# Recognizing the helical face of a bacterial globin

A methionine lies within reach on a helical face of the globin from Thioalkalivibrio versutus, one turn from a glutamate, so that a nonpolar patch and a negative charge sit side by side. An 83-residue minibinder meets this face with its second and third helices. All structures and outcomes here are computed rather than measured, with changes in binding reflecting how a predictive model rates each mutant's interface.

Target sequence: MTPPNVESSYRRCCADASFLARFRLALRAADGQVSGIFDPLSARQQEVMLDASIRAALDFSSGDPQGASRVSEMIHVHGRQGRVPVPPALYPVWLESLIQAVRETDPHWSDALERRWRAQLMPAVDMFVELYLSA

Starting binder: PNVAAMTDEEVVAFLRRVTELVRRDPDNVPAGLWLRNQTRARARRAGRPLTPETEAALKTLKDAVLRGLRRLRERDIRLGRGA

A model of the two together, with the target as the first chain:
């Protein structure tokens, strides 16, 4: 049996026009601070930003040095003293909201695929949470 | 560098070298974040915990990364980039 592949799942989700909207709406519904951060942005801008965050986290987790550069910039901008602070409690919410959107849009969703998504994204989530107070 | 192929001793030496690069120039913070992730991924693939020596080197790298991030923010303030 072929193991689940997060990159293929991401491509399938992105082929569904509702994927990023589902992610955006789930994230905003889960925490009121998210709405405050996002309100200055159009829905399209929010979705572009969220898609960029998925790509940065996946690239970082795969060992891409450019992923590390993008993650470093996100820590700098979104840390406690950054220009747009994002409380660390929101990073697990980001992950759970993304997993919900994948579940709703990937026709090949399975429990094994969900475990692979979580495993692949957890290093970035842990990094943001750990480094928030110092950034 | 292929961290997965390194011995534990080579990983520790590399962690210490990157720590010094971050200390010298905080623009090396991304390399520090990259190596922390690669080191943890190496242990996960091998199915065994980090050695105490590797854990100590990672803690030292983390401290350097945290100081580097503060230096970058202080630089932004001096240049008028932090609101």
């Amino acid at each position: 049996m072929t193991p689940p592949n997060v990159e293929s799942s991401y491509r399938r989700c992105c082929a569904d026009a509702s994927f990023l909207a589902r992610f955006r709406l789930a994230l905003r519904a889960a925490d009121g601070q998210v709405s405050g951060i996002f309100d200055p942005l159009s829905a399209r801008q929010q979705e572009v930003m969220l898609d960029a965050s998925i790509r940065a986290a996946l690239d970082f987790s795969s060992g891409d040095p450019q992923g590390a550069s993008r993650v470093s910039e996100m820590i700098h901008v979104h840390g406690r003293q950054g220009r747009v602070p994002v409380p660390p409690a929101l990073y697990p919410v980001w992950l759970e909201s993304l997993i919900q959107a994948v579940r709703e849009t990937d026709p090949h969703w399975s429990d094994a695929l969900e475990r692979r998504w979580r495993a692949q994204l957890m290093p970035a989530v842990d990094m943001f949470v750990e480094l928030y107070l110092s950034a | 560098p292929n961290v997965a192929a390194m011995t534990d001793e080579e990983v520790v030496a590399f962690l210490r070298r990157v720590t010094e690069l971050v200390r010298r120039d905080p623009d090396n913070v991304p390399a520090g974040l990259w190596l922390r992730n690669q080191t943890r991924a190496r242990a996960r693939r091998a199915g065994r915990p980090l050695t105490p020596e590797t854990e100590a080197a990672l803690k030292t790298l983390k401290d350097a990364v945290l100081r580097g991030l503060r230096r970058l923010r202080e630089r932004d303030i001096r240049l008028g980039r932090g609101a």

## Helix 2 and its neighbors on helix 3

The first mutant changes binder Asn37 to His. On helix 2, the asparagine rests against target Phe60 and hydrogen-bonds to its backbone. With this mutation, interaction with the target is predicted to be strongly favored, and His37 is carried forward. The histidine touches target Phe60, Ser61 and Pro123 and hydrogen-bonds to the Ser61 backbone. Elsewhere, binder Leu33 reaches target Ile75, and binder Arg40 forms a salt bridge with target Glu130. The ring probably covers more surface while preserving a polar anchor.

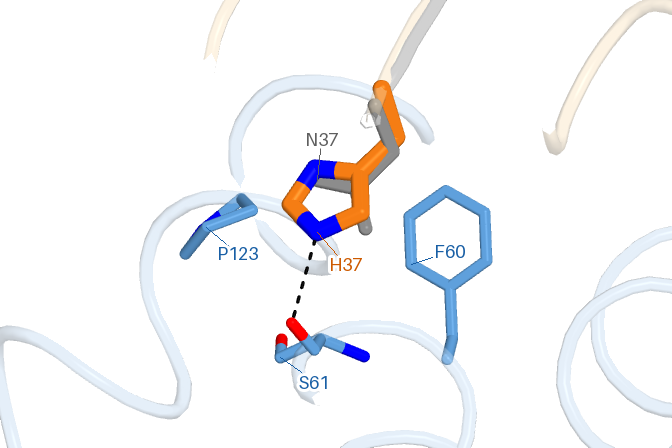
Binder Asn37 to His, with the old side chain in gray, the new one in orange, and target Phe60, Ser61 and Pro123 in blue. The close-ups each come from a single predicted structure, whose polar contacts are dashed; the text goes by what most predictions agree on, which may be fewer bonds.

The next mutant combines binder His37 to Leu, at that same patch, with Leu66 to Phe on helix 3, where the leucine meets target Leu131 and Ser134. The pair appears highly detrimental to predicted binding and is dropped. The binder can no longer be placed reliably. Losing the histidine's hydrogen bond or adding aromatic bulk could each be responsible.

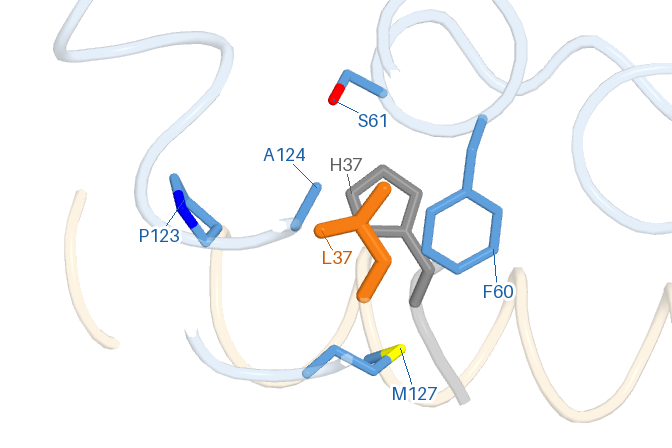
Binder His37 to Leu, with target Phe60, Ser61, Pro123, Ala124 and Met127.

Binder Arg40 to Tyr replaces the helix 2 arginine that pairs with target Glu130. Evaluated for its effect on binding, it receives a very unfavorable prediction, so Arg40 stays. Tyrosine finds no lasting partner, and binder Pro30, His37 and Arg73 also lose contacts. The charge pair may help seat the whole binder.

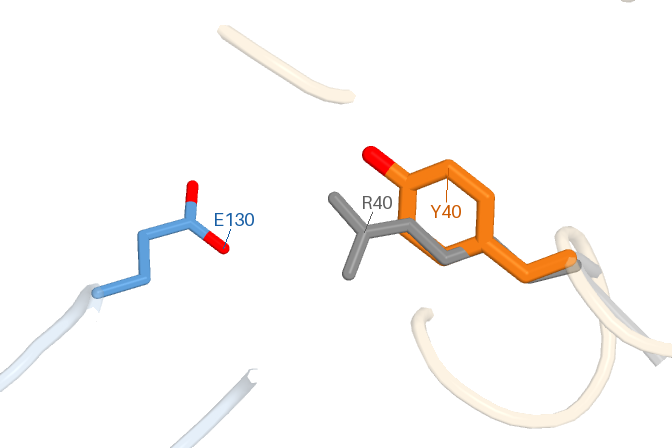
Binder Arg40 to Tyr, with target Glu130.

Binder Pro30 to Gln alters a helix 2 residue lying against target Ala68, Ser69 and Ser72. In the model, this mutant looks like a long step backward and is set aside. No dependable arrangement of the complex emerges. A compact proline plausibly fits against these small residues better than a long polar chain does.

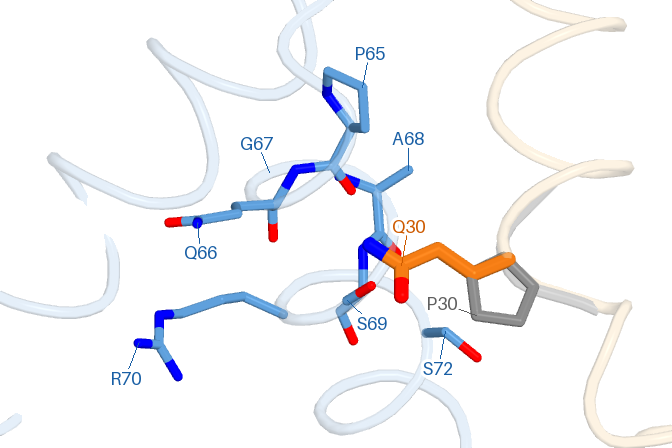
Binder Pro30 to Gln, laid onto the earlier design's pose, near target Ala68, Ser69 and Ser72.

Another mutant joins binder Pro30 to Met with Arg73 to Ile. The proline faces those same small residues, while the helix 3 arginine hydrogen-bonds to the backbones of target His76, Gln81 and Ala135. With both mutations, the complex is expected to form far less readily, and neither is kept. Its geometry is uncertain. An isoleucine side chain cannot supply those hydrogen bonds, but either change could account for the loss.

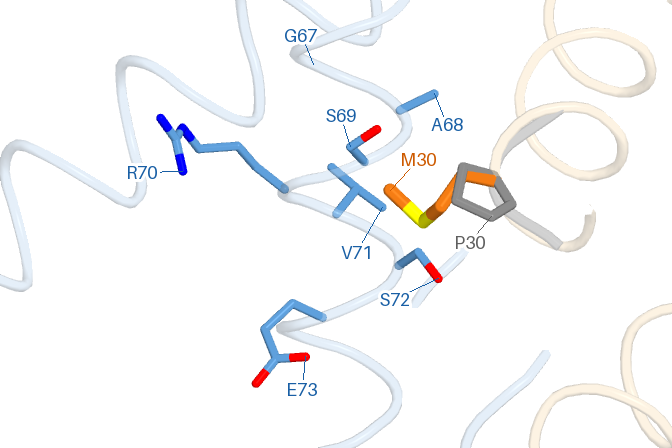
Binder Pro30 to Met, superimposed on the earlier design's pose, near target Ala68, Ser69 and Ser72.

Binder Lys62 to Ser shortens a helix 3 side chain that lies along target Glu130 and Leu131 and forms a salt bridge with the glutamate. In this mutant, the modelled interaction is heavily disfavored, and Lys62 remains. Serine holds no consistent contact, and binder Leu33 parts from target Ile75 and Met127. Serine is probably too short to support the packing here.

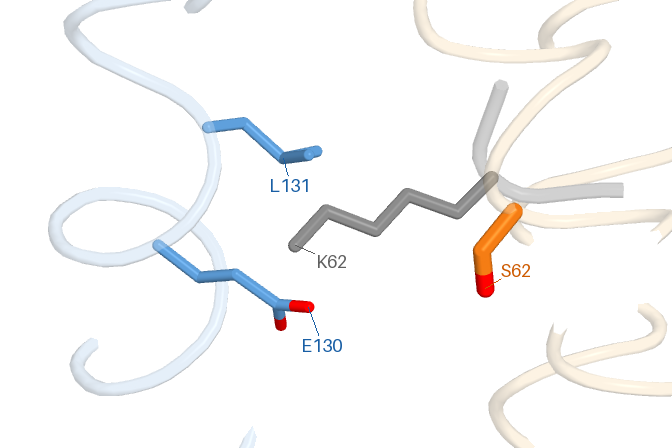
Binder Lys62 to Ser, with target Glu130 and Leu131.

## The surface between target Ser72 and Met127

Binder Leu33 to Met changes the helix 2 residue nestled among target Ser72, Ile75 and Met127. The mutation appears very harmful to computed binding and is discarded. Methionine keeps those neighbors and adds target Val71 and Leu131, so the contacts do not explain the result. Leucine's branched, less flexible shape may simply fit better.

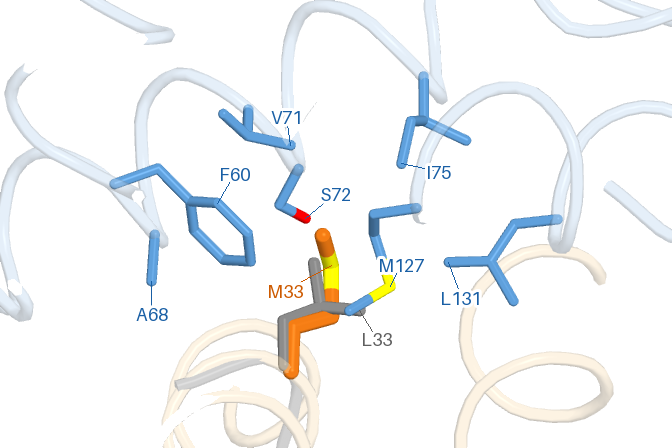
Binder Leu33 to Met, among target Val71, Ser72, Ile75, Met127 and Leu131.

Binder Pro30 to Phe puts an aromatic ring where proline meets target Ala68, Ser69 and Ser72. The computed verdict on binding is strongly unfavorable, and proline is retained. The model finds no convincing placement for the binder, perhaps because the ring prevents the helices from approaching closely.

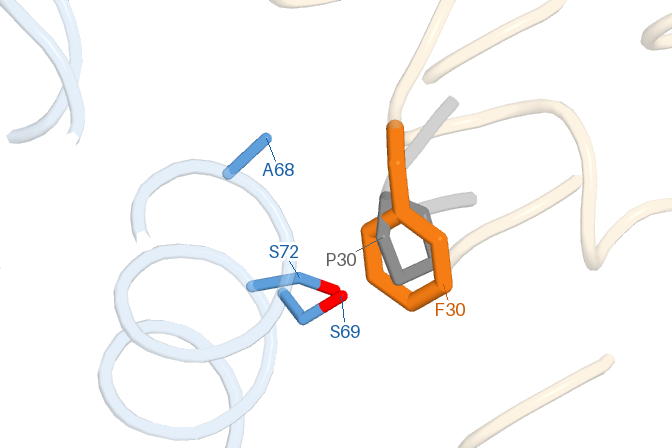
Binder Pro30 to Phe, with target Ala68, Ser69 and Ser72.

Binder Arg36 to Met removes a helix 2 salt bridge to target Glu130. This mutant looks like an improvement in predicted binding and becomes the best design so far. The methionine settles against target Met127, while binder Leu33 gains target Val71 and binder Pro30 loses target Ala68. Nonpolar packing may be worth more here because binder Arg40 and Lys62 already answer the glutamate's charge.

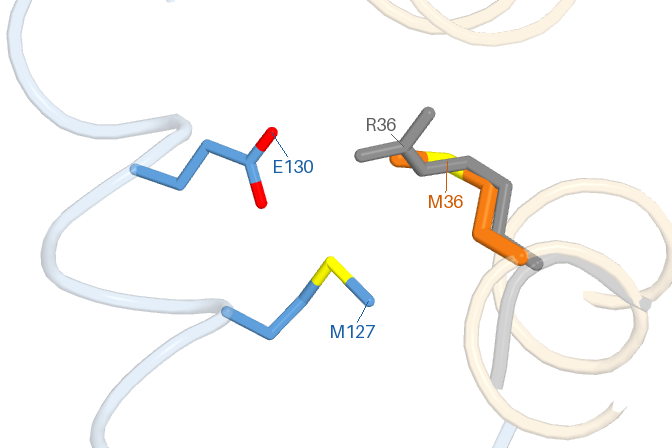
Binder Arg36 to Met, with target Met127 and Glu130.

## Helix 3 and the binder's tail

Binder Leu66 to Trp enlarges the residue facing target Leu131 and Ser134. With tryptophan there, the complex is predicted to form about as readily, so Leu66 stays. The ring additionally reaches target Leu133, and binder Leu69 gains target Ile75, Leu131 and Ser134, although binder Lys62 loses target Leu131. The position seems to accept bulk without rewarding it.

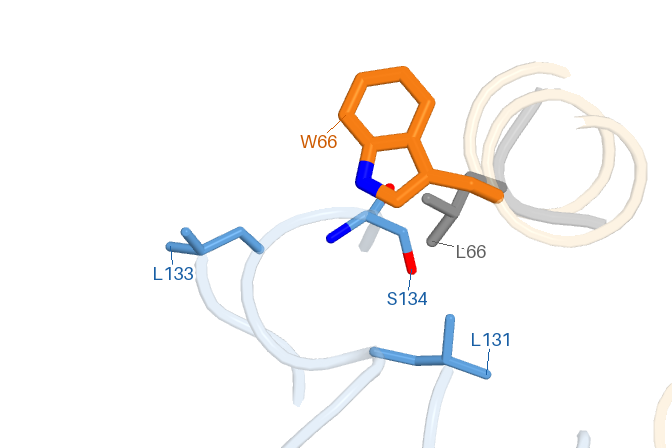
Binder Leu66 to Trp, with target Leu131, Leu133 and Ser134.

Binder Gly82 to Ala adds a methyl group in the tail, where glycine only grazes Arg83 in a target loop. The modelled interaction is essentially unaffected, and the mutation is not adopted. Alanine makes the same glancing contact, probably burying too little surface to matter.

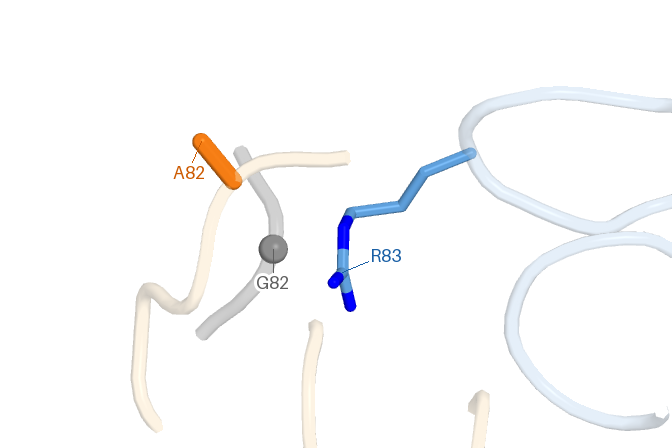
Binder Gly82 to Ala, with target Arg83.

Binder Gly82 to Glu introduces a negative charge where glycine brushes target Arg83. It appears inconsequential for predicted binding and is left behind. The glutamate forms no persistent contact, suggesting that opposite charges on exposed loops need more than proximity to pair.

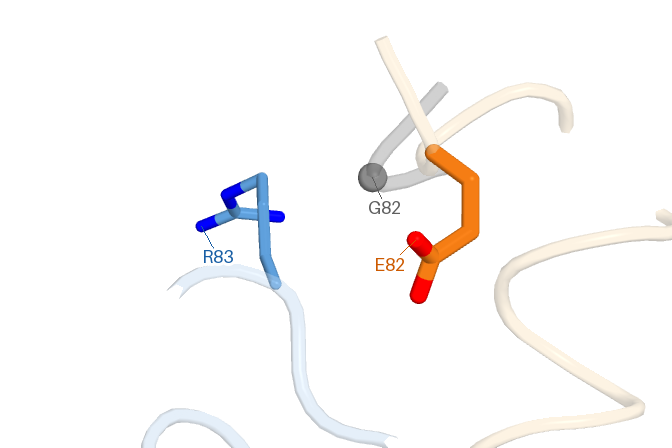
Binder Gly82 to Glu, with target Arg83.

Binder Lys62 to Met comes together with Leu66 to Ile. The lysine touches target Glu130 and Leu131, and the leucine touches target Leu131 and Ser134. Assessed for binding, the pair is computed to be neutral, leaving the best design so far unchanged. Met62 loses the salt bridge but still meets target Leu131, and Ile66 keeps the leucine's partners. Set beside the serine mutant, this suggests that reach matters more than charge at binder position 62, though the two designs also differ elsewhere.

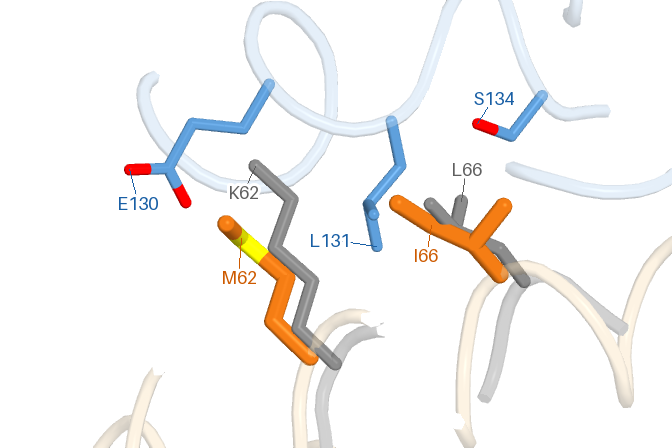
Binder Lys62 to Met and Leu66 to Ile, with target Glu130, Leu131 and Ser134.

## From the center of the interface to its rim

Binder Leu33 to Lys places a charge where leucine contacts target Val71, Ser72 and Met127. Frankly, the prediction looks like a major setback, and Leu33 is kept. No trustworthy bound structure results. The likely cost is burying a charged group in largely nonpolar surroundings.

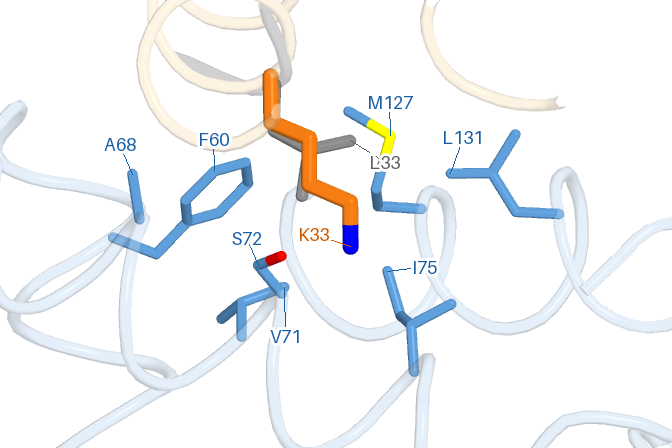
Binder Leu33 to Lys, laid onto the earlier design's pose, among target Val71, Ser72, Ile75 and Met127.

Binder Pro30 to Met now comes alone, with the proline touching target Ser69 and Ser72. After this mutation, the complex is expected to form much less readily, so proline stays. Methionine retains only target Ser69. As with glutamine and phenylalanine, a larger side chain seems unable to reproduce proline's close fit or backbone constraint.

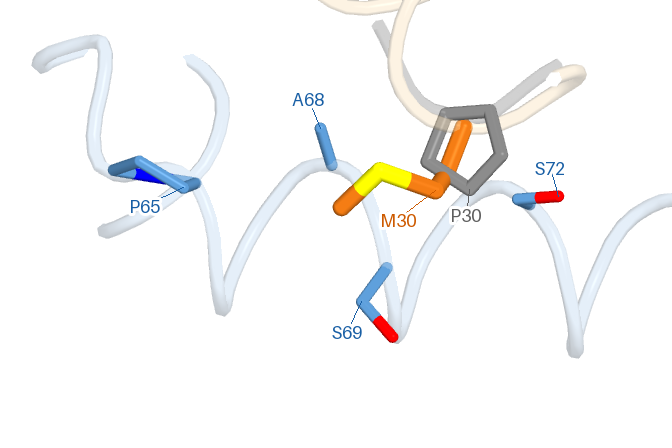
Binder Pro30 to Met, with target Pro65, Ala68, Ser69 and Ser72.

Binder Leu58 to Ile is paired with Gly82 to Pro. The helix 3 leucine has no regular partner on the target, and the glycine skims target Arg83. In this mutant, interaction is predicted to be favored, and both mutations are kept. Ile58 and Pro82 engage the target no more than their predecessors, but the backbone of binder Ala83 gains a hydrogen bond to target Arg83. Proline might steady the tail, or isoleucine might adjust helix 3; neither can be credited alone.

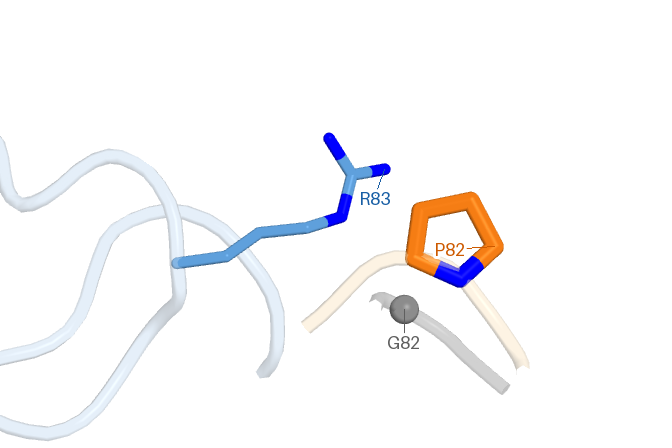
Binder Gly82 to Pro, with target Arg83.

## The interface as a whole

The best design overall carries Arg36 to Met, Asn37 to His, Leu58 to Ile and Gly82 to Pro. Its interface is modelled with confidence, and its predicted binding is far better than that of the starting binder.

Final binder: PNVAAMTDEEVVAFLRRVTELVRRDPDNVPAGLWLMHQTRARARRAGRPLTPETEAAIKTLKDAVLRGLRRLRERDIRLGRPA

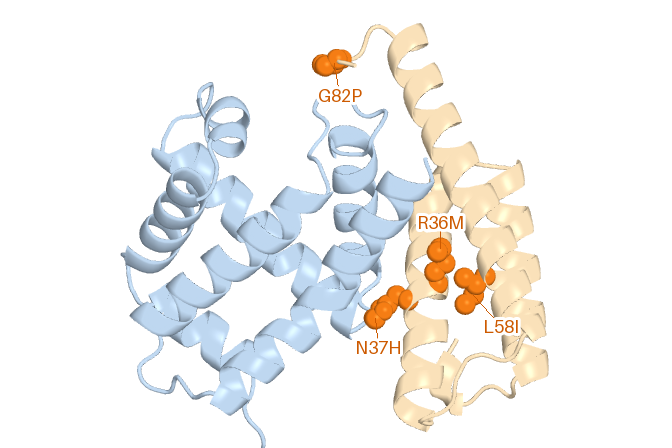
The final complex, with the target in pale blue, the binder in pale orange, and side chains that differ from the start as orange spheres.

The predictions favor a closely fitted binder helix 2. It carries compact Pro30 against target Ala68, Ser69 and Ser72, nonpolar Leu33 and Met36 around target Met127, His37 hydrogen-bonded to the backbone of target Phe60 and Ser61, and positively charged Arg40 opposite target Glu130.

On binder helix 3, they favor a side chain at position 62 long enough to reach target Leu131, and they accept hydrophobic residues of different sizes at 66. Binder Arg73 supplies hydrogen bonds to the target backbone, though its contribution is never isolated, and binder Trp34, Leu69 and Asp76 make contacts whose value is untested. Ile58 and Pro82 are favored as a pair.

The predictions argue against larger residues at binder position 30, methionine or lysine at 33, tyrosine in place of the charge at 40, and a short side chain at 62. Added contacts alone are no assurance of better predicted binding to this globin.